User: What surface does this minibinder cover on its target, the tRNA (guanine(46)-N(7))-methyltransferase from Pseudobacteriovorax antillogorgiicola?

Target: MPTMLYPLSRPYFVLRPRNHYMRPFKPYIPDNTPPFPDISADNAIDIEIGCGVGLHPILYCQGNPNRQLIAIEHTREKFDKFARRAAQHKLPNLYPIHANAISFIGKYGRKESVDRFLLMYPNPNPKPSQLNKRWHGMPFMGFLWNCLKPGGSITIVTNESWYKEEALEHFERVWNFPVPNVKAISLDSHPDWRSRTHFEAKYLKRGETCYDICLHKPLA

Starting binder: MQDPEDALMQLYLDILENPELKAEFRALMAASGASSSSSSSSSDDDDDEELFLFLLDIFDAANQ

Computed backbone of the complex, before any changes:
């Protein structure tokens, strides 16, 4: 039986056993994983996972000049476009990384070392068998939380209401995270919204609501 | 338009709203070799992303 069907009004997911999620996180780390960029430990360090052609990283760094963003994309074609555009903008706080994000963060992530994680429109992987490909359904989710500083945040952005509901259920029932802040964005509610990605632009234009799901790690 | 990225985004949305224009750009992509050509099972979202990548290449070439 599929345990992760798309419910209409009351999402209830048959969760995997907790020991599935609580196993040690042991990613494969390729020999060609790039080095961690030279960022002063005194600076705020943010990480965007799966940034595509990098529209959001550029906007983010322009709007947050006192923060440092490591923006990771694994596909060569998208990364090459991103890196060229990032160089043209000459943003000293933007660090493009061509890598598998799980491998890169698994290699370099340390307890309480990251201020913000950003996952902009992750692939929803909607088949019931694909739960282990959704960020909230992986042991990696616990690893990200451990890497997050007290007072830091993890933001996941999606246009899929079922994905949002499944994520909220897992945050509460699997991870015991604090209740996230959820911001709903539509052109009706935010008529002047500047889209952060071409996915977001398309979804909002066709009348969808997009959701920012923001987990805040308590201050120690 | 205050930002070149905003102008590119608006062009993308304008093309998506016009099915004839969208089909013409997809034909242009195929003729130029820009399409990935794995489209037998591609979703509309994948096709729309390929269009955006194609427009981005044109935009970047025009600014060189």
């Amino acid at each position: 039986m599929p345990t992760m069907l798309y419910p209409l009004s009351r999402p209830y997911f048959v969760l995997r056993p907790r020991n599935h999620y609580m196993r040690p996180f042991k990613p494969y780390i390729p020999d060609n994983t790039p080095p961690f960029p030279d960022i002063s430990a005194d600076n705020a360090i943010d990480i965007e996972i799966g940034c595509g052609v990098g529209l959001h990283p550029i906007l983010y760094c322009q709007g947050n000049p006192n923060r440092q963003l490591i923006a990771i994309e694994h596909t060569r074609e998208k990364f090459d476009k991103f890196a060229r555009r990032a160089a043209q903008h000459k943003l000293p706080n933007l660090y493009p990384i061509h890598a598998n994000a799980i491998s890169f963060i698994g290699k370099y992530g340390r307890k309480e070392s990251v201020d913000r994680f950003l996952l902009m429109y992750p692939n929803p992987n909607p088949k019931p068998s694909q739960l282990n490909k959704r960020w909230h359904g992986m042991p990696f989710m616990g690893f990200l939380w451990n890497c997050l500083k007290p007072g830091g945040s993890i933001t996941i952005v999606t246009n899929e209401s079922w994905y949002k509901e499944e994520a909220l259920e897992h945050f509460e029932r699997v991870w015991n995270f604090p209740v996230p802040n959820v911001k709903a964005i539509s052109l009706d509610s935010h008529p002047d919204w500047r889209s952060r990605t071409h996915f977001e632009a398309k979804y909002l234009k066709r009348g969808e609501t997009c959701y920012d799901i923001c987990l805040h790690k308590p201050l120690a | 338009m205050q930002d070149p990225e905003d102008a590119l985004m608006q062009l993308y949305l304008d093309i998506l709203e016009n099915p004839e224009l969208k089909a013409e750009f997809r034909a242009l992509m195929a003729a130029s070799g820009a399409s990935s050509s794995s489209s037998s099972s591609s979703s509309d979202d994948d096709d729309d992303e390929e269009l955006f990548l194609f427009l981005l290449d044109i935009f970047d070439a025009a600014n060189q």

Model: It covers a largely helical surface rich in lysine and arginine. Target K78, K81, R84 and R85 line one stretch and K202, K205 and R206 another, with V53, L55, H198 and F199 also in the site. The binder's first and third helices lie against it. All structures and binding effects here are computed, not measured.

User: The starting binder is our template, the best design so far. What happens with E to P at position 49 and L to I at position 56, both in helix 3?

Model: The design ranks far lower. Binder E49 forms a salt bridge with target K78 and rests against H198 and F199, whereas proline holds no lasting contact and may distort the helix. I56 keeps target V53 and R85 but loses K81. Either change could contribute.

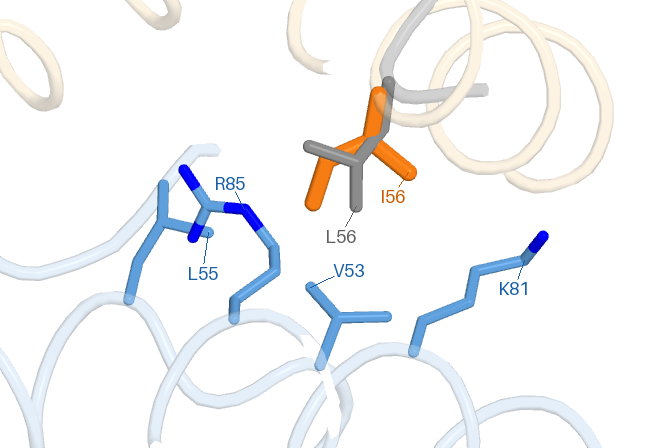
L to I at position 56 near target V53, K81 and R85, with the old side chain gray, the new one orange and target residues blue. Here and below, any dashes link polar atoms that lie close in one sampled model; the text follows the consensus of the predictions, so the two can differ.

User: And F to Q at position 52, in the same helix?

Model: This is predicted to diminish binding. Binder F52 lies against target L55 and H198. Glutamine hydrogen-bonds to H198 but leaves L55, so a polar contact seems a poor trade for nonpolar packing.

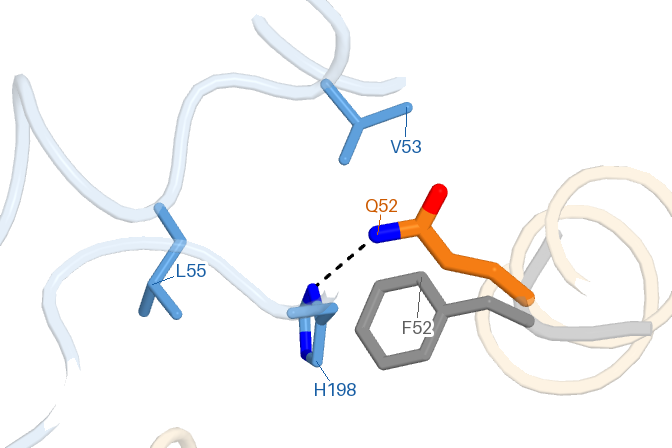
F to Q at position 52, with target V53, L55 and H198.

User: How about E to Y at position 49?

Model: It is predicted to be very damaging. Tyrosine touches target K78 and H198, but the salt bridge and the F199 contact go, and binder Y12 comes off H198. The negative charge probably matters here.

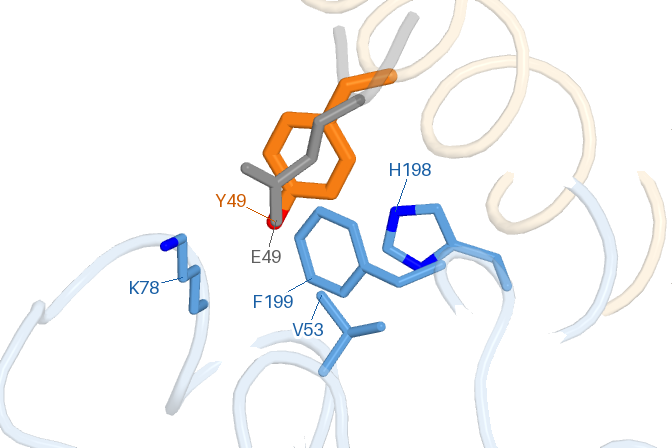
E to Y at position 49, with target K78, H198 and F199.

User: In helix 1, what does Y to N at position 12 do?

Model: Predicted binding falls sharply. Binder Y12 sets its ring against target H198, and with the small, polar asparagine the binder has no reliable placement. That suggests the ring helps seat it.

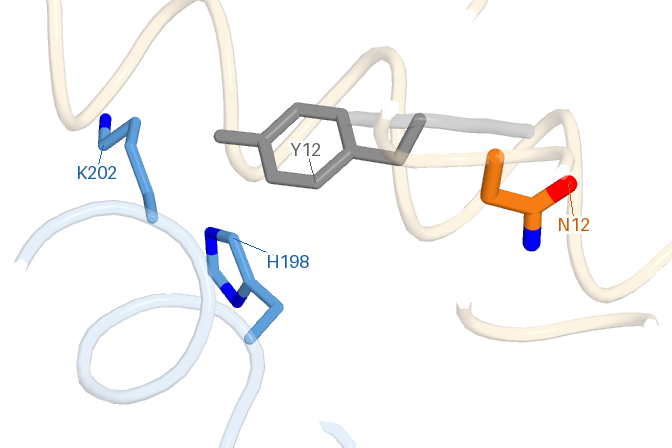
Y to N at position 12, with target H198 and K202.

User: What about L to D at position 53, in helix 3?

Model: That ranks lower. Binder L53 leans on target K81, while aspartate only grazes K81 and V53 and forms no salt bridge. Lysine has a long hydrocarbon stem, which leucine probably suits better.

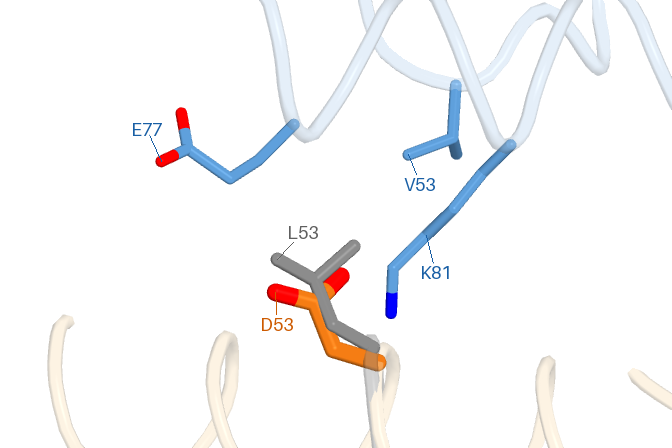
L to D at position 53, with target V53, E77 and K81.

User: And D to E at position 60, further along that helix?

Model: It is predicted to boost binding, and this design becomes the template. Either acid pairs with target R84, while binder D57 loses its bridge to that arginine. Glutamate's extra reach may improve the geometry, but the contacts don't explain the gain.

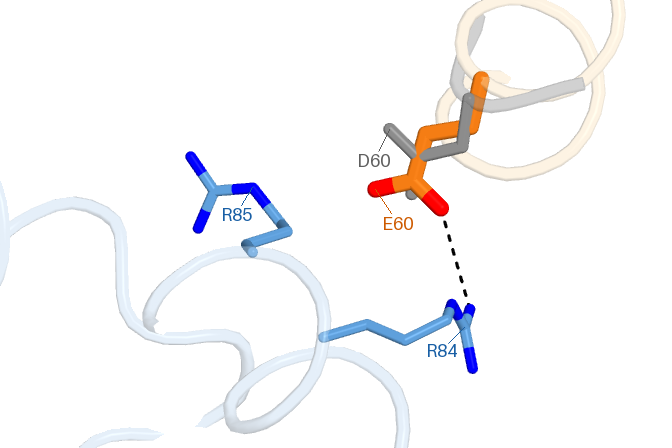
D to E at position 60, with target R84 and R85.

User: What comes of D to Y at position 6 with Y to K at position 12, both in helix 1?

Model: The pair is predicted to be highly damaging, and the binding position becomes uncertain. It removes the acid paired with target R194 and the ring against H198, and adds positive charge facing a positive surface. Their separate effects are unknown.

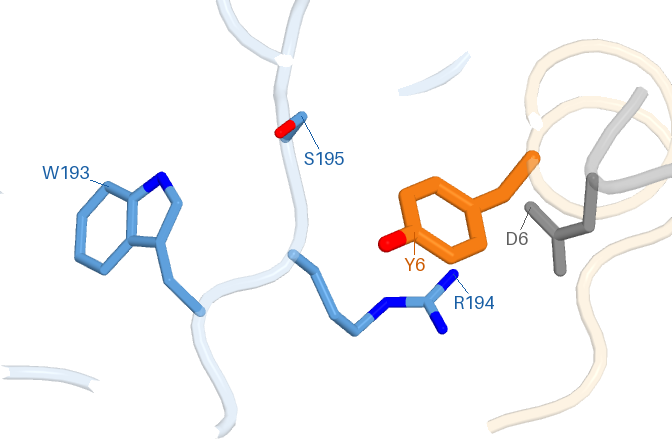
D to Y at position 6, with target W193, R194 and S195.

User: Suppose Y to N at position 12 comes with F to Y at position 52?

Model: The design ranks lower. Binder N12 hardly reaches target H198, and Y52 keeps H198 but trades L55 for V53. The drop is milder than with N12 alone, but the template also differs, so Y52 can't be credited.

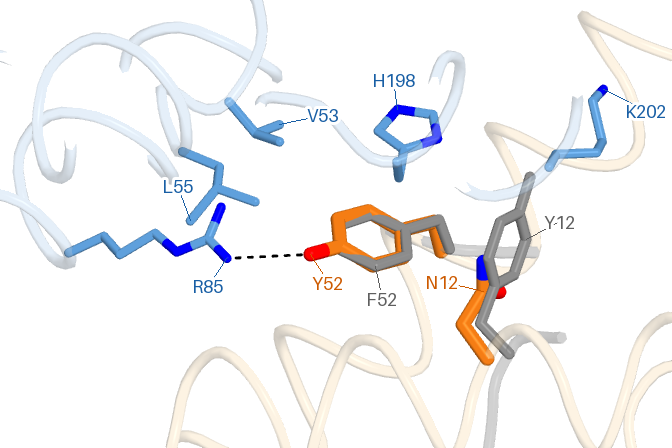
F to Y at position 52 and Y to N at position 12, with target V53, L55 and H198.

User: And Y to Q at position 12 with its neighbor, L to Y at position 13?

Model: Together they are predicted to diminish binding greatly. Binder Y13 meets target A201 and K205 as leucine does, but Q12 has no stable partner, and the binder sits differently. This fits a need for Y12, though Y13 may contribute.

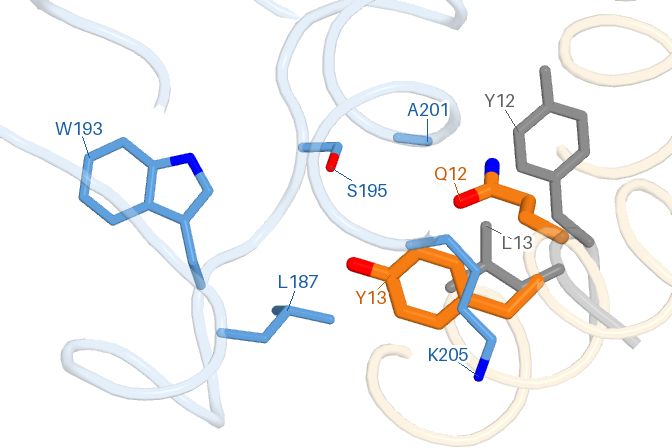
L to Y at position 13 and Y to Q at position 12, with target A201 and K205 and the old binder overlaid on the new pose.

User: How does F to W at position 52 fare?

Model: It ranks below the template. Tryptophan keeps target H198 but loses L55, and binder L56 comes away from K81 and R85. Binder D57 also sits near the like-charged target E77. The larger ring may fit poorly and nudge the helix.

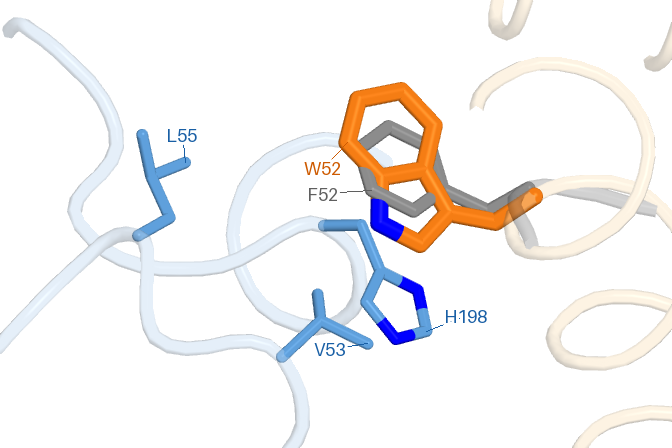
F to W at position 52, with target V53, L55 and H198.

User: What about E to R at position 5, in helix 1?

Model: The reversal is predicted to be damaging. Binder E5 pairs with target R85. Arginine instead touches L59 and hydrogen-bonds to the S195 backbone, but lies close to the positive R194. Binder E60 also switches from R84 to R85. Lost attraction and added repulsion are plausible causes.

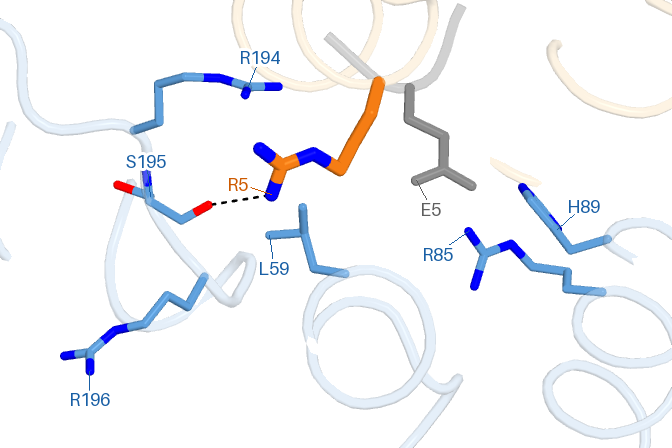
E to R at position 5, with target L59, R85, R194 and S195.

User: In helix 3, what of F to M at position 52 with E to V at position 60?

Model: This design ranks lower. Methionine keeps phenylalanine's contacts with target L55 and H198, though binder E49 slips off H198. Valine can't form the salt bridge with target R84 and only brushes it and Q88. The lost charge is a likely factor, but it isn't isolated.

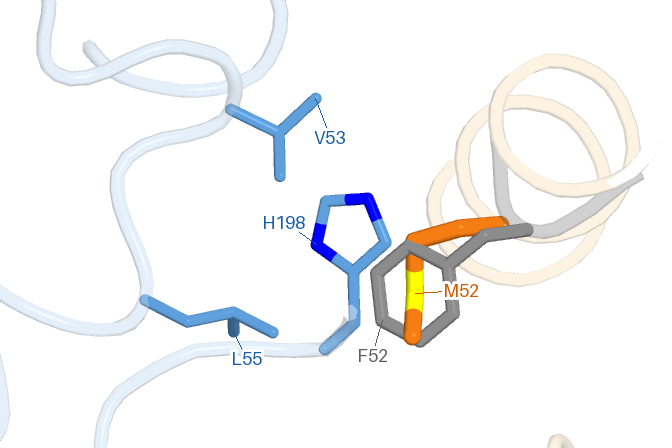
F to M at position 52, with target V53, L55 and H198.

User: And D to E at position 45, in that helix too, with F to M at position 52?

Model: These are predicted to diminish binding. In the template, binder D45 bridges to target K202 and both hydrogen-bonds to and rests on Y203. Glutamate pairs with K202 and R206 but abandons Y203. M52 now holds only H198, and binder E49 again leaves that histidine. Neither change can be singled out.

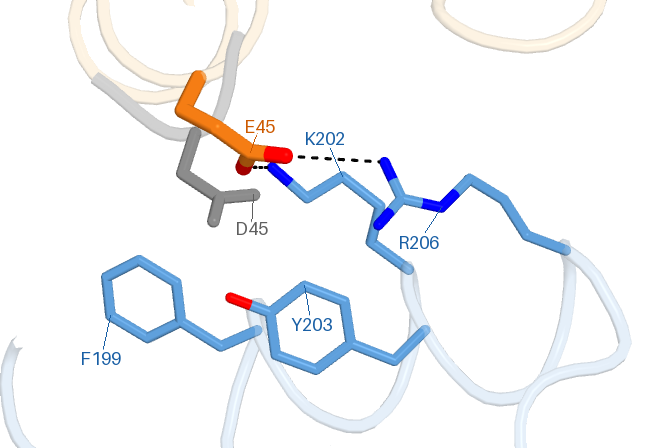
D to E at position 45, with target K202, Y203 and R206.

User: Nearby, what about D to N at position 44 and D to E at position 48?

Model: They are predicted to be tolerated, ranking about level, so the template stays. Binder D44 skims target K202, and asparagine just skims R206. E48 keeps aspartate's packing and salt bridge with K202 and also reaches R206, with no net benefit from the pair.

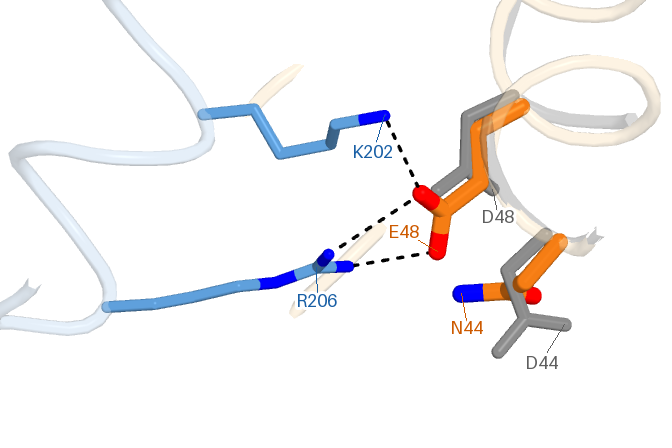
D to E at position 48 and D to N at position 44, with target K202 and R206.

User: What does D to H at position 45 do?

Model: Its rank is essentially unchanged, and it isn't carried forward. Histidine replaces the salt bridge to target K202 with a hydrogen bond, and keeps the hydrogen bond and packing with Y203. Polar contact seems sufficient here without a negative charge.

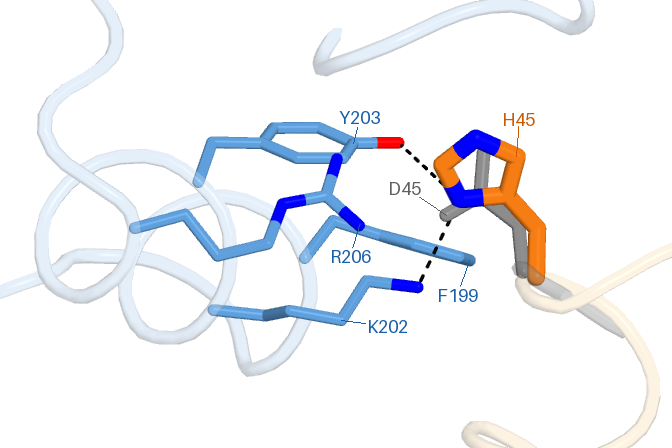
D to H at position 45, with target K202 and Y203.

User: And D to S at position 48 with E to F at position 49?

Model: The design ranks much lower, with no dependable binding position. The acids that pair with target K202 and K78 are both gone. This echoes tyrosine at binder position 49, although serine's share is unknown.

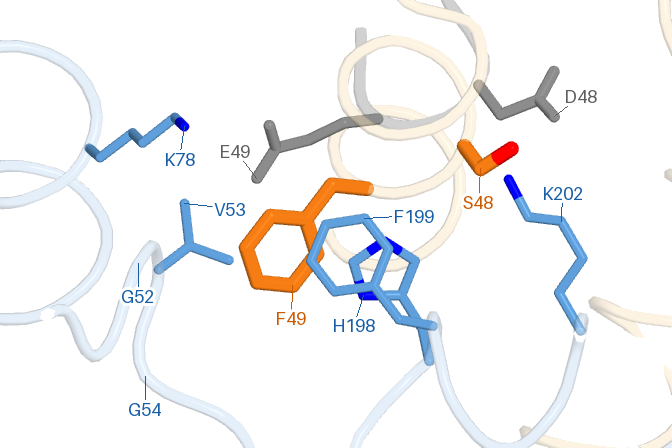
E to F at position 49 and D to S at position 48, with target K78, H198, F199 and K202.

User: What about L to K at position 16, in helix 1, with D to F at position 45?

Model: A large loss of binding is predicted, and the binder's placement is unresolved. Binder L16 and D45 both contact target K202. Lysine might repel it, and phenylalanine can't supply the hydrogen bonds that aspartate or histidine makes. Either could be responsible.

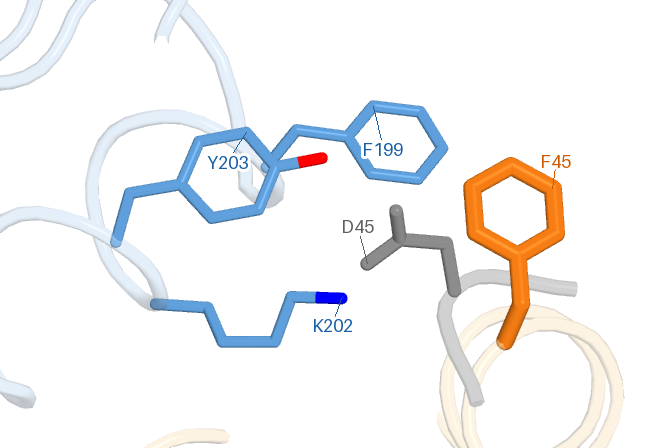
D to F at position 45, with target F199, K202 and Y203.

User: How about E to D at position 5 with D to E at position 44?

Model: The pair is predicted to be advantageous and becomes the template. The shorter binder D5 keeps the salt bridge to target R85 and adds contact with L55. The longer E44 forms a salt bridge with R206, where aspartate only skims K202. Both may help, but neither is tested alone.

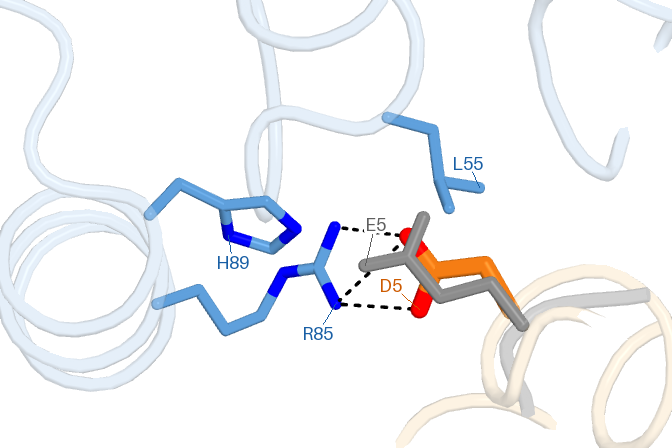
E to D at position 5, with target L55, R85 and H89.

User: Which design is best overall?

Model: That one. It carries E to D at position 5, D to E at position 44 and D to E at position 60, ranks far higher than the start, and has a confidently predicted interface.

Its sequence: MQDPDDALMQLYLDILENPELKAEFRALMAASGASSSSSSSSSEDDDDEELFLFLLDIFEAANQ

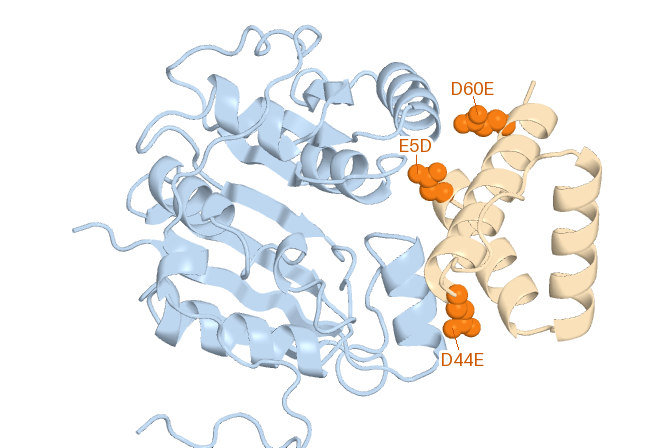
The whole final complex, with the target pale blue, the binder pale orange and side chains that differ from the start as orange spheres.

User: So what does this target want from a binder?

Model: The predictions favor ring and nonpolar contacts surrounded by acids. Binder Y12 and F52 lie against target H198, with F52 also on L55, and every design replacing either ranks lower. Binder L53 suits the stem of target K81, and M9, L13, L16 and L56 add packing, though their individual importance is untested.

Among the acids, the predictions favor binder E49 facing target K78, E60 facing R84, and D5 with E44 facing R85 and R206. Position 48 accepts either acid in the designs tried, and position 45 takes aspartate or histidine against target K202 and Y203.

They argue against removing the charge at binder position 49, putting positive charge at 5 or aspartate at 53, losing the ring at 12, and making 52 polar or bulkier.